A minibinder against a MORN repeat variant

The target is a MORN repeat variant from Pseudobacteriovorax antillogorgiicola.

Target sequence: MGNRALSFVSWLALSTNLLGAVNGAKQTRNGYYLQPPLQLREAREVRTKFYPSGEIYEWSVLQKGQVLKRRLYWENGQIMAAFQYSNGLKHGLQREWYDNGKLSGQSEFALGKEVGWHKQWDEAGNLYVNYLVRNGRAFGLQNTRQCSTKL

Starting binder sequence: MYELEIRYKADGQPERFVSPLSEKAYEALRSNPALLKRVRDSLKDLLQEAYGEEVTIESVSVRARPSGGEEQ

In silico complex, binder last:
Amino acid sequence: MGNRALSFVSWLALSTNLLGAVNGAKQTRNGYYLQPPLQLREAREVRTKFYPSGEIYEWSVLQKGQVLKRRLYWENGQIMAAFQYSNGLKHGLQREWYDNGKLSGQSEFALGKEVGWHKQWDEAGNLYVNYLVRNGRAFGLQNTRQCSTKL
Amino acid sequence: MYELEIRYKADGQPERFVSPLSEKAYEALRSNPALLKRVRDSLKDLLQEAYGEEVTIESVSVRARPSGGEEQ
């Protein structure tokens, strides 16, 4: 069954950095006047890249020149990666897929640093990386394959 | 010069952006409505995640501009 708007809700709680974007409150006359709450469009822009075939290669959403989200696609239309950022650094859940649609990797970051779980699967679905990062240290199954097989 | 133009509404506010295209991508997109629909659907999903709200895509189109056209 189709999920209704499953991602919308979780994002609202993390708007603390919006404060930097609304620094434009200003004193305009001799009475203190704040602009009304902005219809908070927050200077977002979208950028795109395409394969020569016209298929989507990349979507990026930026705010004030800093990337917030990226999605990459295989030329067959399957999603390749979904990345999230804060302050230009990886932040939150990062996911990657093989061109057959199977998940190939899932990682958690906080402002560019690894946190939480880090998992990678081969194309057969075997988990070959599965570690938890806590206080900057990794615990668990680490890569047993050569570096060239890392995502 | 070849461009993709997207118009959408977020939080009730209209938005517009333009993205450059290679000649090959332009030709593929202008001749293939299903491909353009996939672009539109992907953009909607991405924008809704980024804004945290429903977004309406009003149009997605491609165009060729004269080589002497001004840039904005």

All structures here are computed, so every effect on binding is a prediction rather than a measurement.

The first variant applies L21Q + K24H + A28Y + L43Y to the starting binder. Its Leu21, Lys24 and Leu43 rest on target Phe50, Pro52 and Trp59 respectively, while its Ala28 grazes target Ser53 and Gly54. In terms of predicted binding, this is a large step backward, and the starting binder remains the working design. No reliable bound arrangement emerges. Replacing leucines that lie against aromatic rings may spoil the hydrophobic fit, though no single change can be blamed.

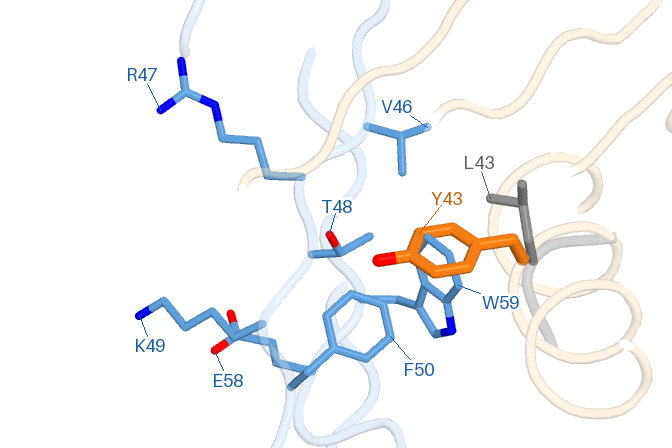
L43Y near target Thr48, Phe50 and Trp59, with the old side chain gray, the new one orange and target residues blue. Each close-up shows one of several predicted models, with close polar atoms joined by dashes; the text goes by what most predictions agree on, which may be fewer bonds.

D45Y + L46Y + A50W + Y51E alters the binder's second helix. Asp45 has no lasting partner, Leu46 touches target Trp59, Val61 and Arg71, Ala50 meets target Arg44 and Val61, and Tyr51 leans on target Arg44. For binding to the target, the set is predicted to be very harmful, and it is dropped. The binder's placement becomes uncertain, perhaps because the added rings crowd the helix against the target's strands.

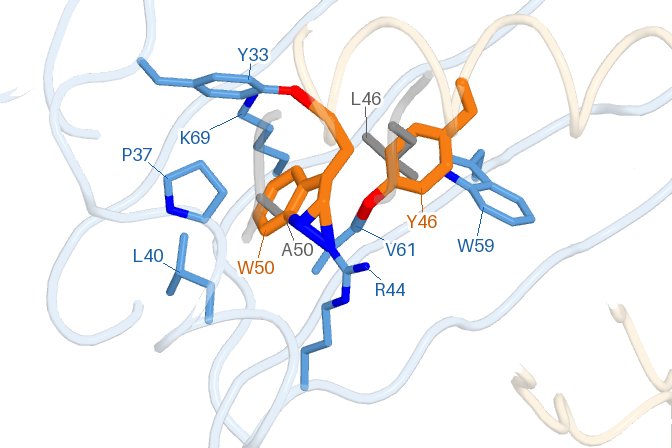
L46Y and A50W with target Arg44, Trp59, Val61 and Lys69.

F17H changes a residue in the binder's second strand that lies against target Val46. With it, the binder is predicted to bind more tightly, and this becomes the working design. His17 still touches target Val46, but the binder shifts: its Ala50 moves from target Val61 to Trp59, its Leu43 leaves target Trp59, and its Ser19 loses a hydrogen bond to target Thr48. A smaller, more polar side chain may suit this spot, although the contacts do not clearly explain the gain.

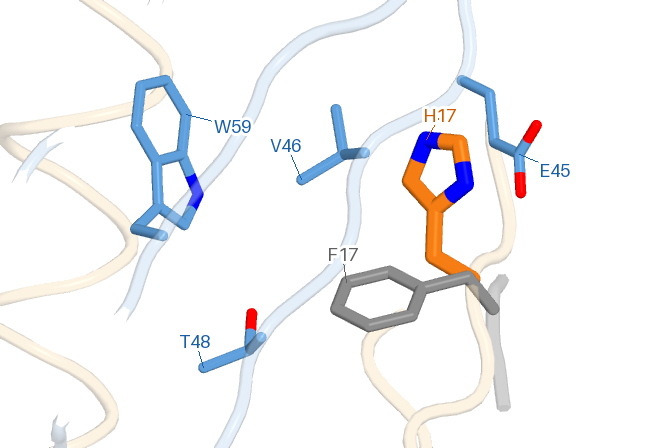
F17H with target Glu45, Val46, Thr48 and Trp59.

D11E + Q13Y + S19R + L21Y covers the same strand and its flanking loops. Binder Asp11 has no regular contact, Gln13 touches target Arg41, Ser19 hydrogen bonds to the backbone of target Thr48, and Leu21 meets target Phe50. The changes leave the modelled hold far looser than in the working design and are discarded. Binder Arg19 keeps the backbone bond, Tyr13 meets target Gln35, and Tyr21 adds a bond to target Gly54. However, the first helix loses packing against target Pro52 and Gly54, which may outweigh these additions.

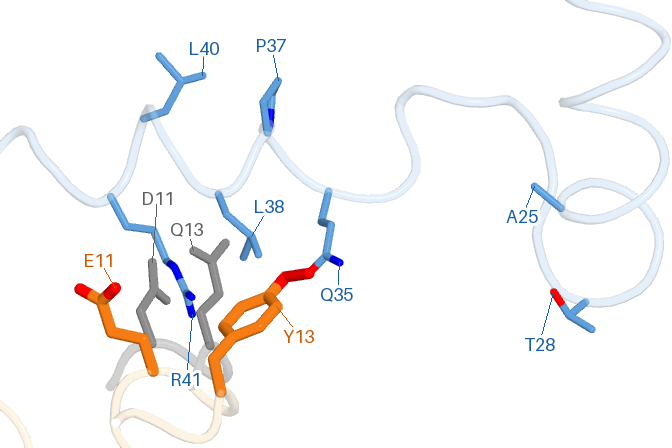
D11E and Q13Y with target Gln35, Pro37, Leu38 and Arg41.

L35F enlarges a residue in the second helix that sits against target Gly54 and Glu55. The model estimates that it diminishes binding, so leucine stays. Binder Phe35 has the same partners, but in the shifted complex binder Ala25 loses its backbone hydrogen bond to target Pro52, while binder Ile6 and Val39 reach target Trp59. That trade seems unfavorable in this sequence.

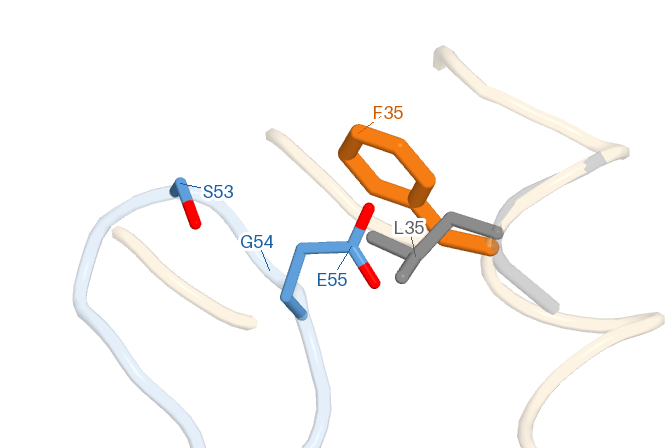
L35F beside target Ser53, Gly54 and Glu55.

G52E adds an acidic side chain at a binder loop position with no persistent target contact. In terms of predicted binding, it is neither a gain nor a loss, and the working design is unchanged. The binder shifts, but its Glu52 also finds no partner, probably because it faces solvent.

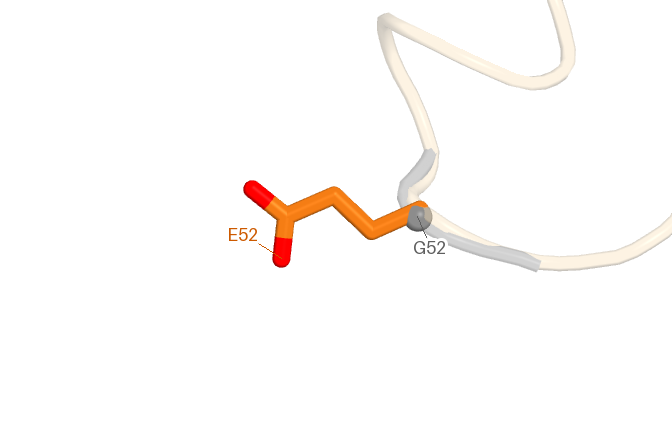
G52E, with no target residue near enough to be drawn.

In L4F + Q13F + S19Y + L46Q, the binder's original Leu4, Gln13 and Ser19 touch target Phe50, Arg41 and Thr48 respectively, and its Leu46 lies on target Trp59 and Arg71. For binding, the combination is computed to be severely harmful and is not kept. The model cannot settle on a complex. New rings on the strands could clash, and a polar glutamine could cover the tryptophan poorly, but these effects cannot be separated.

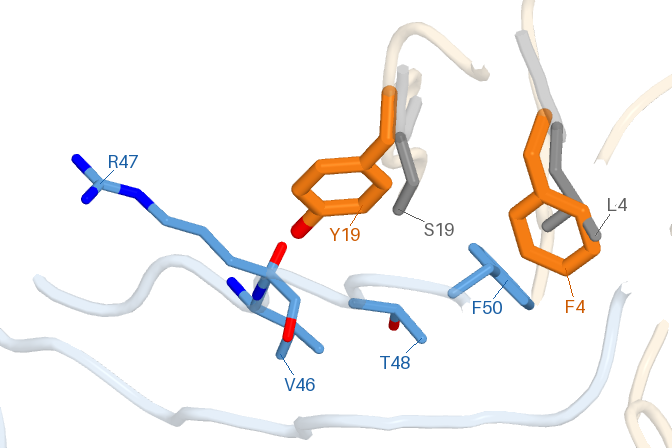
S19Y and L4F with target Val46, Arg47, Thr48 and Phe50.

P20I + A25N + L29A + L43I touches both helices and the second strand. Binder Pro20 brushes target Thr48 and Phe50, Ala25 shares a backbone hydrogen bond with target Pro52, Leu29 meets target Gly54, and Leu43 meets target Ile56. With these changes, the binder is expected to bind much less tightly, so they are set aside. No trustworthy placement is found. One possibility is that the first helix no longer fits the target loop around Pro52.

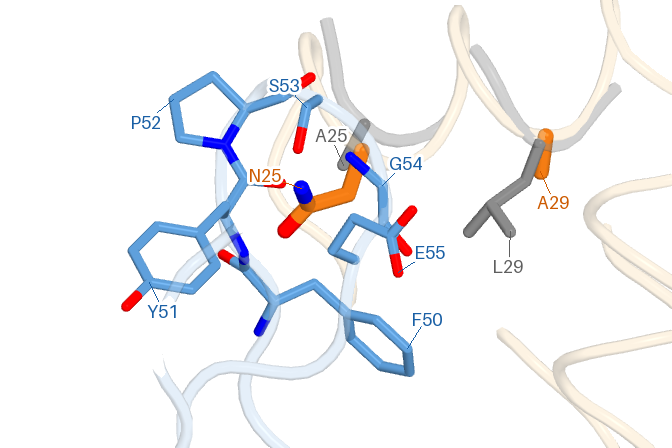
A25N and L29A along the target stretch from Phe50 to Glu55.

L35T puts a small polar residue in place of the leucine against target Gly54 and Glu55. It leaves the predicted hold about as it was, and the working design keeps leucine. Binder Thr35 touches only target Gly54, suggesting that packing from here against target Glu55 contributes little.

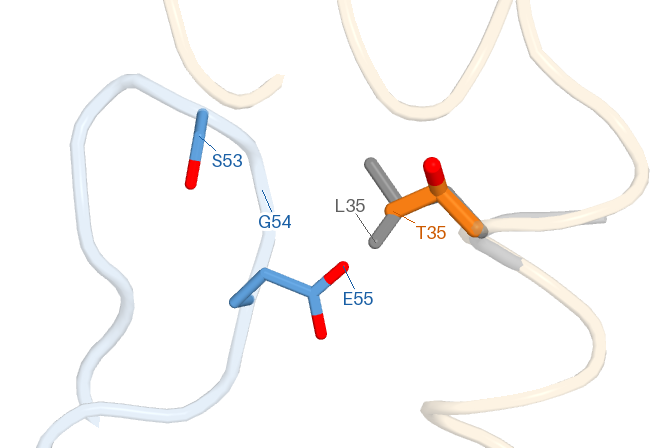
L35T beside target Ser53, Gly54 and Glu55.

Next comes Q13M + L35Y + E49D + E53D. Binder Gln13 touches target Arg41, Leu35 touches target Gly54 and Glu55, Glu49 forms a salt bridge with target Arg71, and Glu53 is unpaired. The model estimates that the set weakens binding, and it is not adopted. Binder Tyr35 hydrogen bonds to the target backbone at Gly54 and Ile56, Asp49 keeps the bridge, and Asp53 pairs with target Arg44. Meanwhile, binder Leu4 leaves target Phe50 and binder Lys24 leaves target Pro52. The new polar contacts, which compete with water, may not repay the lost packing.

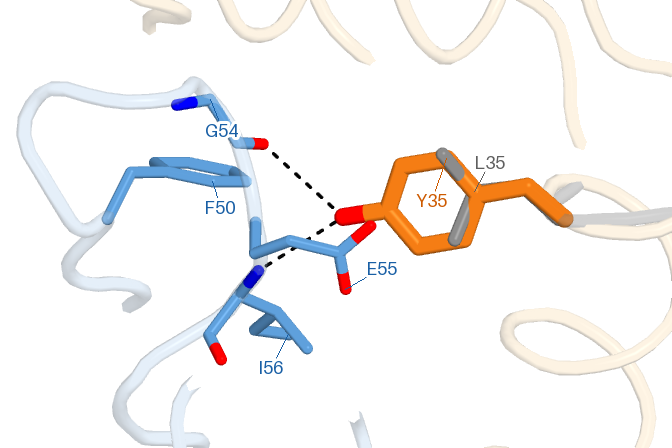
L35Y with target Phe50, Gly54, Glu55 and Ile56.

H17D replaces the binder histidine that rests on target Val46. In terms of computed binding, it is level with the working design, which retains histidine. Asp17 still touches target Val46, while binder Glu15 loses its salt bridge to target Arg41 and binder Tyr51 gains contact with target Arg44. Since aspartate matches histidine and histidine outdoes phenylalanine, this position seems to favor a polar side chain and need no ring.

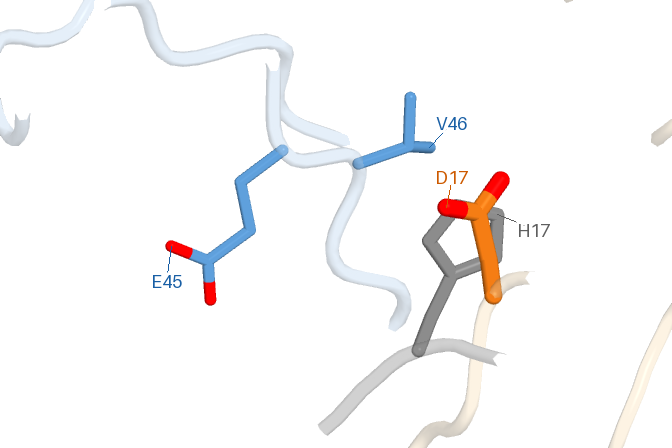
H17D beside target Glu45 and Val46.

S22D + L35F + L46I + G52E mixes loop and helix changes. Binder Ser22 skims target Pro52, Leu35 lies on target Gly54 and Glu55, Leu46 lies on target Trp59 and Arg71, and Gly52 is free. For binding to the target, the set is predicted to be beneficial, and all four changes enter the working design.

Binder Ile46 now spans target Trp59, Val61, Lys69, Arg70 and Arg71. Binder Phe35 keeps the leucine's partners, and Asp22 and Glu52 have none. The binder shifts so that its Ile6, Val39 and Ser42 gather around target Trp59, while its Ala25 releases target Pro52. L35F alone is predicted to hurt and G52E alone to be neutral, so a better fit of the branched isoleucine is a plausible explanation, but no variant separates it from S22D or from a joint effect.

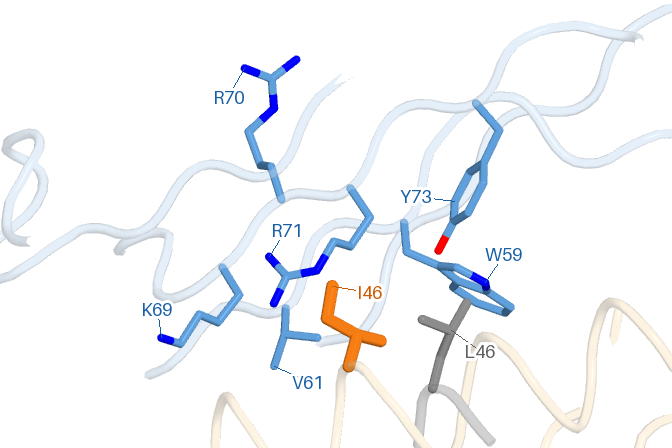
L46I among target Trp59, Val61, Lys69, Arg70, Arg71 and Tyr73.

Q13R + L21H + R38S + E53L mostly concerns polar contacts. Binder Gln13 now hydrogen bonds to target Gln35 and touches target Arg41, and Leu21 lies on target Phe50. Binder Arg38 and Glu53 form salt bridges with target Glu55 and Arg44 respectively. With these changes, the binder appears in the model to bind far less tightly, and the working design stands. Its bound position is unresolved. Removing those bridges while placing a positive charge near target Arg41 probably undermines the match of charges.

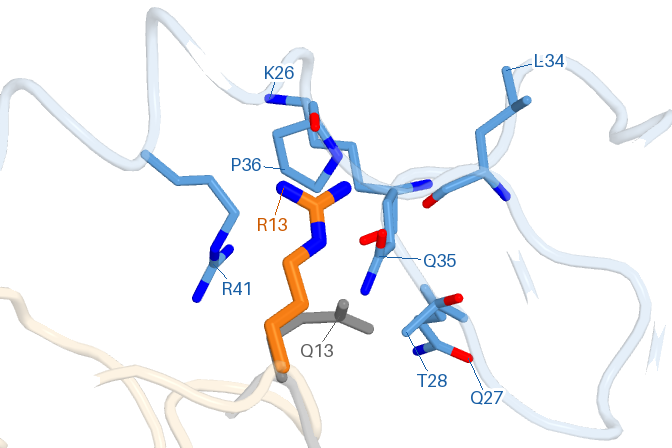
Q13R near target Gln35, Pro36 and Arg41.

In A10E + K24E + S42A + I46A, binder Ala10 starts at the fringe of target Arg41 and Arg44, Lys24 touches target Pro52, Ser42 hydrogen bonds to target Trp59, and Ile46 covers the patch around target Trp59 and Val61. The set leaves the predicted hold much looser and is rejected. Binder Glu10 gains a salt bridge to target Arg41, and Ala42 meets target Ile56 and Tyr73, but Ala46 reaches only target Trp59 and Glu24 nearly loses target Pro52. Reduced packing at binder position 46 is a likely contributor.

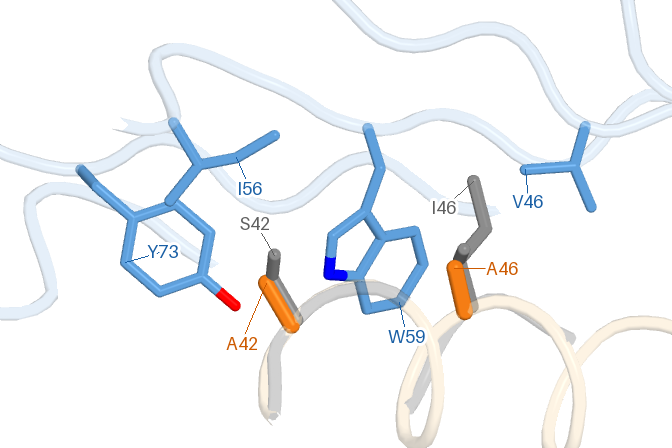
I46A and S42A with target Val46, Ile56, Trp59 and Tyr73.

L4R + F35N + E49D + A50E makes the binding face more polar. Binder Leu4 touches target Phe50, Phe35 touches target Gly54 and Glu55, Glu49 pairs with target Lys69 and Arg71, and Ala50 sits against target Val61 and Lys69. The model estimates a sharp fall in binding, so none of these is carried forward. There is no dependable complex to inspect, but burying charges against target Phe50 and Val61 could be costly.

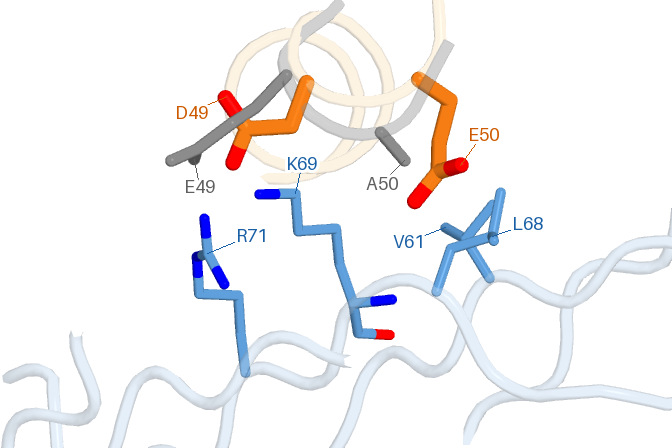
A50E and E49D with target Val61, Leu68, Lys69 and Arg71.

A50M lengthens the small helix residue facing target Val61 and Lys69. In terms of predicted binding, it is a step backward from the working design, and alanine stays. Binder Met50 additionally reaches target Arg44 and Leu68, yet binder Leu47 and Tyr51 both lose target Val61. The longer side chain seems to win its contacts by displacing its neighbors.

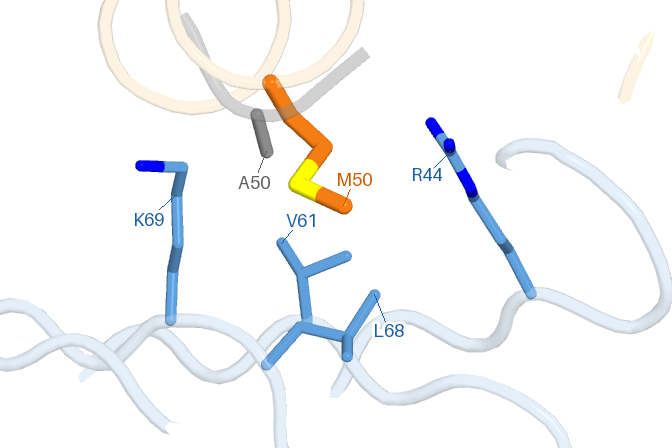
A50M among target Arg44, Val61, Leu68 and Lys69.

S42T adds a methyl group to the binder serine that hydrogen bonds to target Trp59. For binding, the change is modelled as harmful, and serine is retained. Binder Thr42 keeps the bond and touches target Tyr73, but farther along the helix Leu47 loses target Val61 and Ala50 loses target Lys69. Even this little extra bulk may tilt the helix away from its seat.

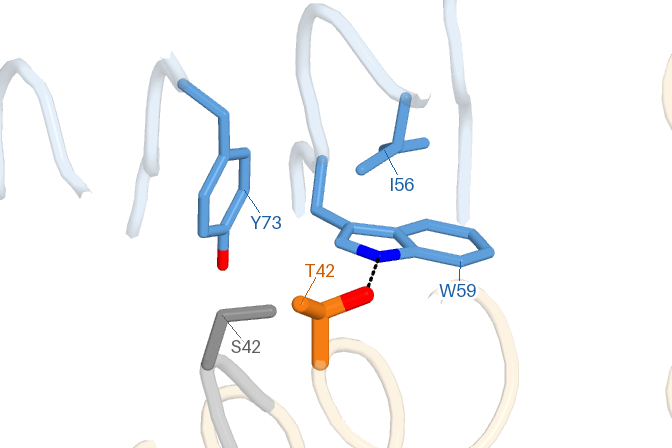
S42T with target Ile56, Trp59 and Tyr73.

S19R + L29V + S42N + Y51M is spread across the interface. Binder Ser19 lightly brushes target Val46 through Thr48, Leu29 rests on target Phe50, Ser42 bonds to target Trp59, and Tyr51 lies against target Arg44, Val61 and Leu68. With this set, the binder is predicted to bind much less tightly, and it is not kept. The binder docks differently, with its Arg19 at target Pro36, its Asn42 at target Gly54, its Met51 at target Leu40, and its Val29 out of contact. The move suggests that the original face no longer fits.

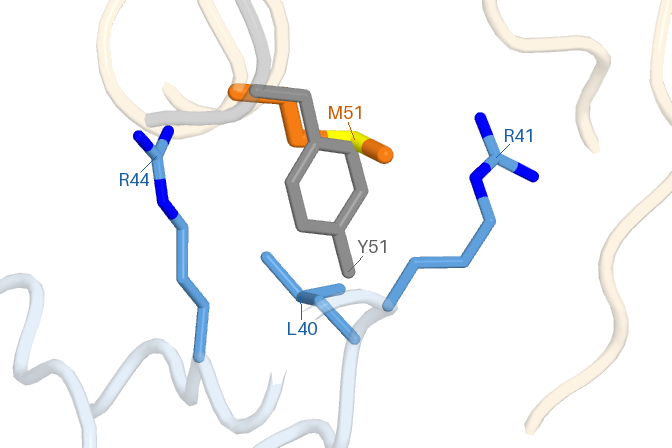
Y51M near target Leu40, Arg41 and Arg44.

K9E + A10G + I46R + Y51N alters the first strand and second helix. Binder Lys9 and Ala10 make little or no contact, whereas Ile46 and Tyr51 cover target Val61 and its surroundings. The changes leave the computed hold far looser, and the working design stays. In a different docking arrangement, binder Arg46 pairs with target Glu55, and the other new residues have no stable partners. Losing nonpolar cover over target Trp59 and Val61 probably matters more than gaining a salt bridge.

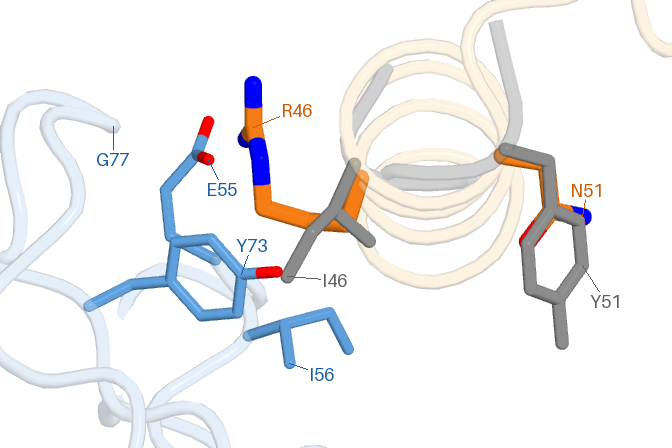
I46R and Y51N with target Glu55, Ile56, Tyr73 and Gly77.

The best design overall carries F17H + S22D + L35F + L46I + G52E. It is predicted to bind far better than the starting binder, and its interface is modelled with confidence.

Final binder sequence: MYELEIRYKADGQPERHVSPLDEKAYEALRSNPAFLKRVRDSLKDILQEAYEEEVTIESVSVRARPSGGEEQ

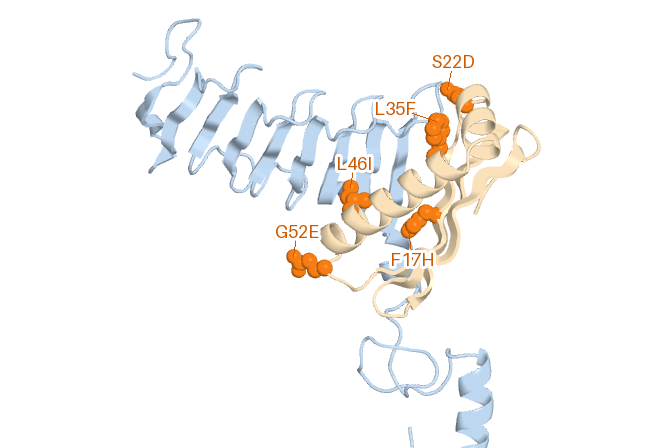
The whole final complex, with the target pale blue, the binder pale orange and side chains that differ from the start as orange spheres.

The predictions favor a binder whose second helix fits closely over target Trp59 and Val61. Binder Val39, Leu43, Ile46 and Leu47 supply aliphatic packing there, helped by Ile6 and the ring of Tyr51. Binder positions 42 and 50 do best small, as serine and alanine, since enlarging either alone lowers predicted binding. Binder Leu4, Leu21 and Leu29 cover target Phe50, although the case for keeping them rests on combined changes.

Around this core, the predictions favor a polar residue at binder position 17 and complementary charges: binder Glu15 facing target Arg41 and Arg44, Glu53 facing target Arg44, Glu49 facing target Lys69 and Arg71, and Arg38 facing target Glu55. Binder position 35 accepts leucine or threonine, while phenylalanine there fares well only alongside other changes. The sets to avoid are those that put charges or several bulky rings into the core, or strip away its packing. A new hydrogen bond or salt bridge does not by itself signal better predicted binding, so each change is best judged together with what its neighbors lose.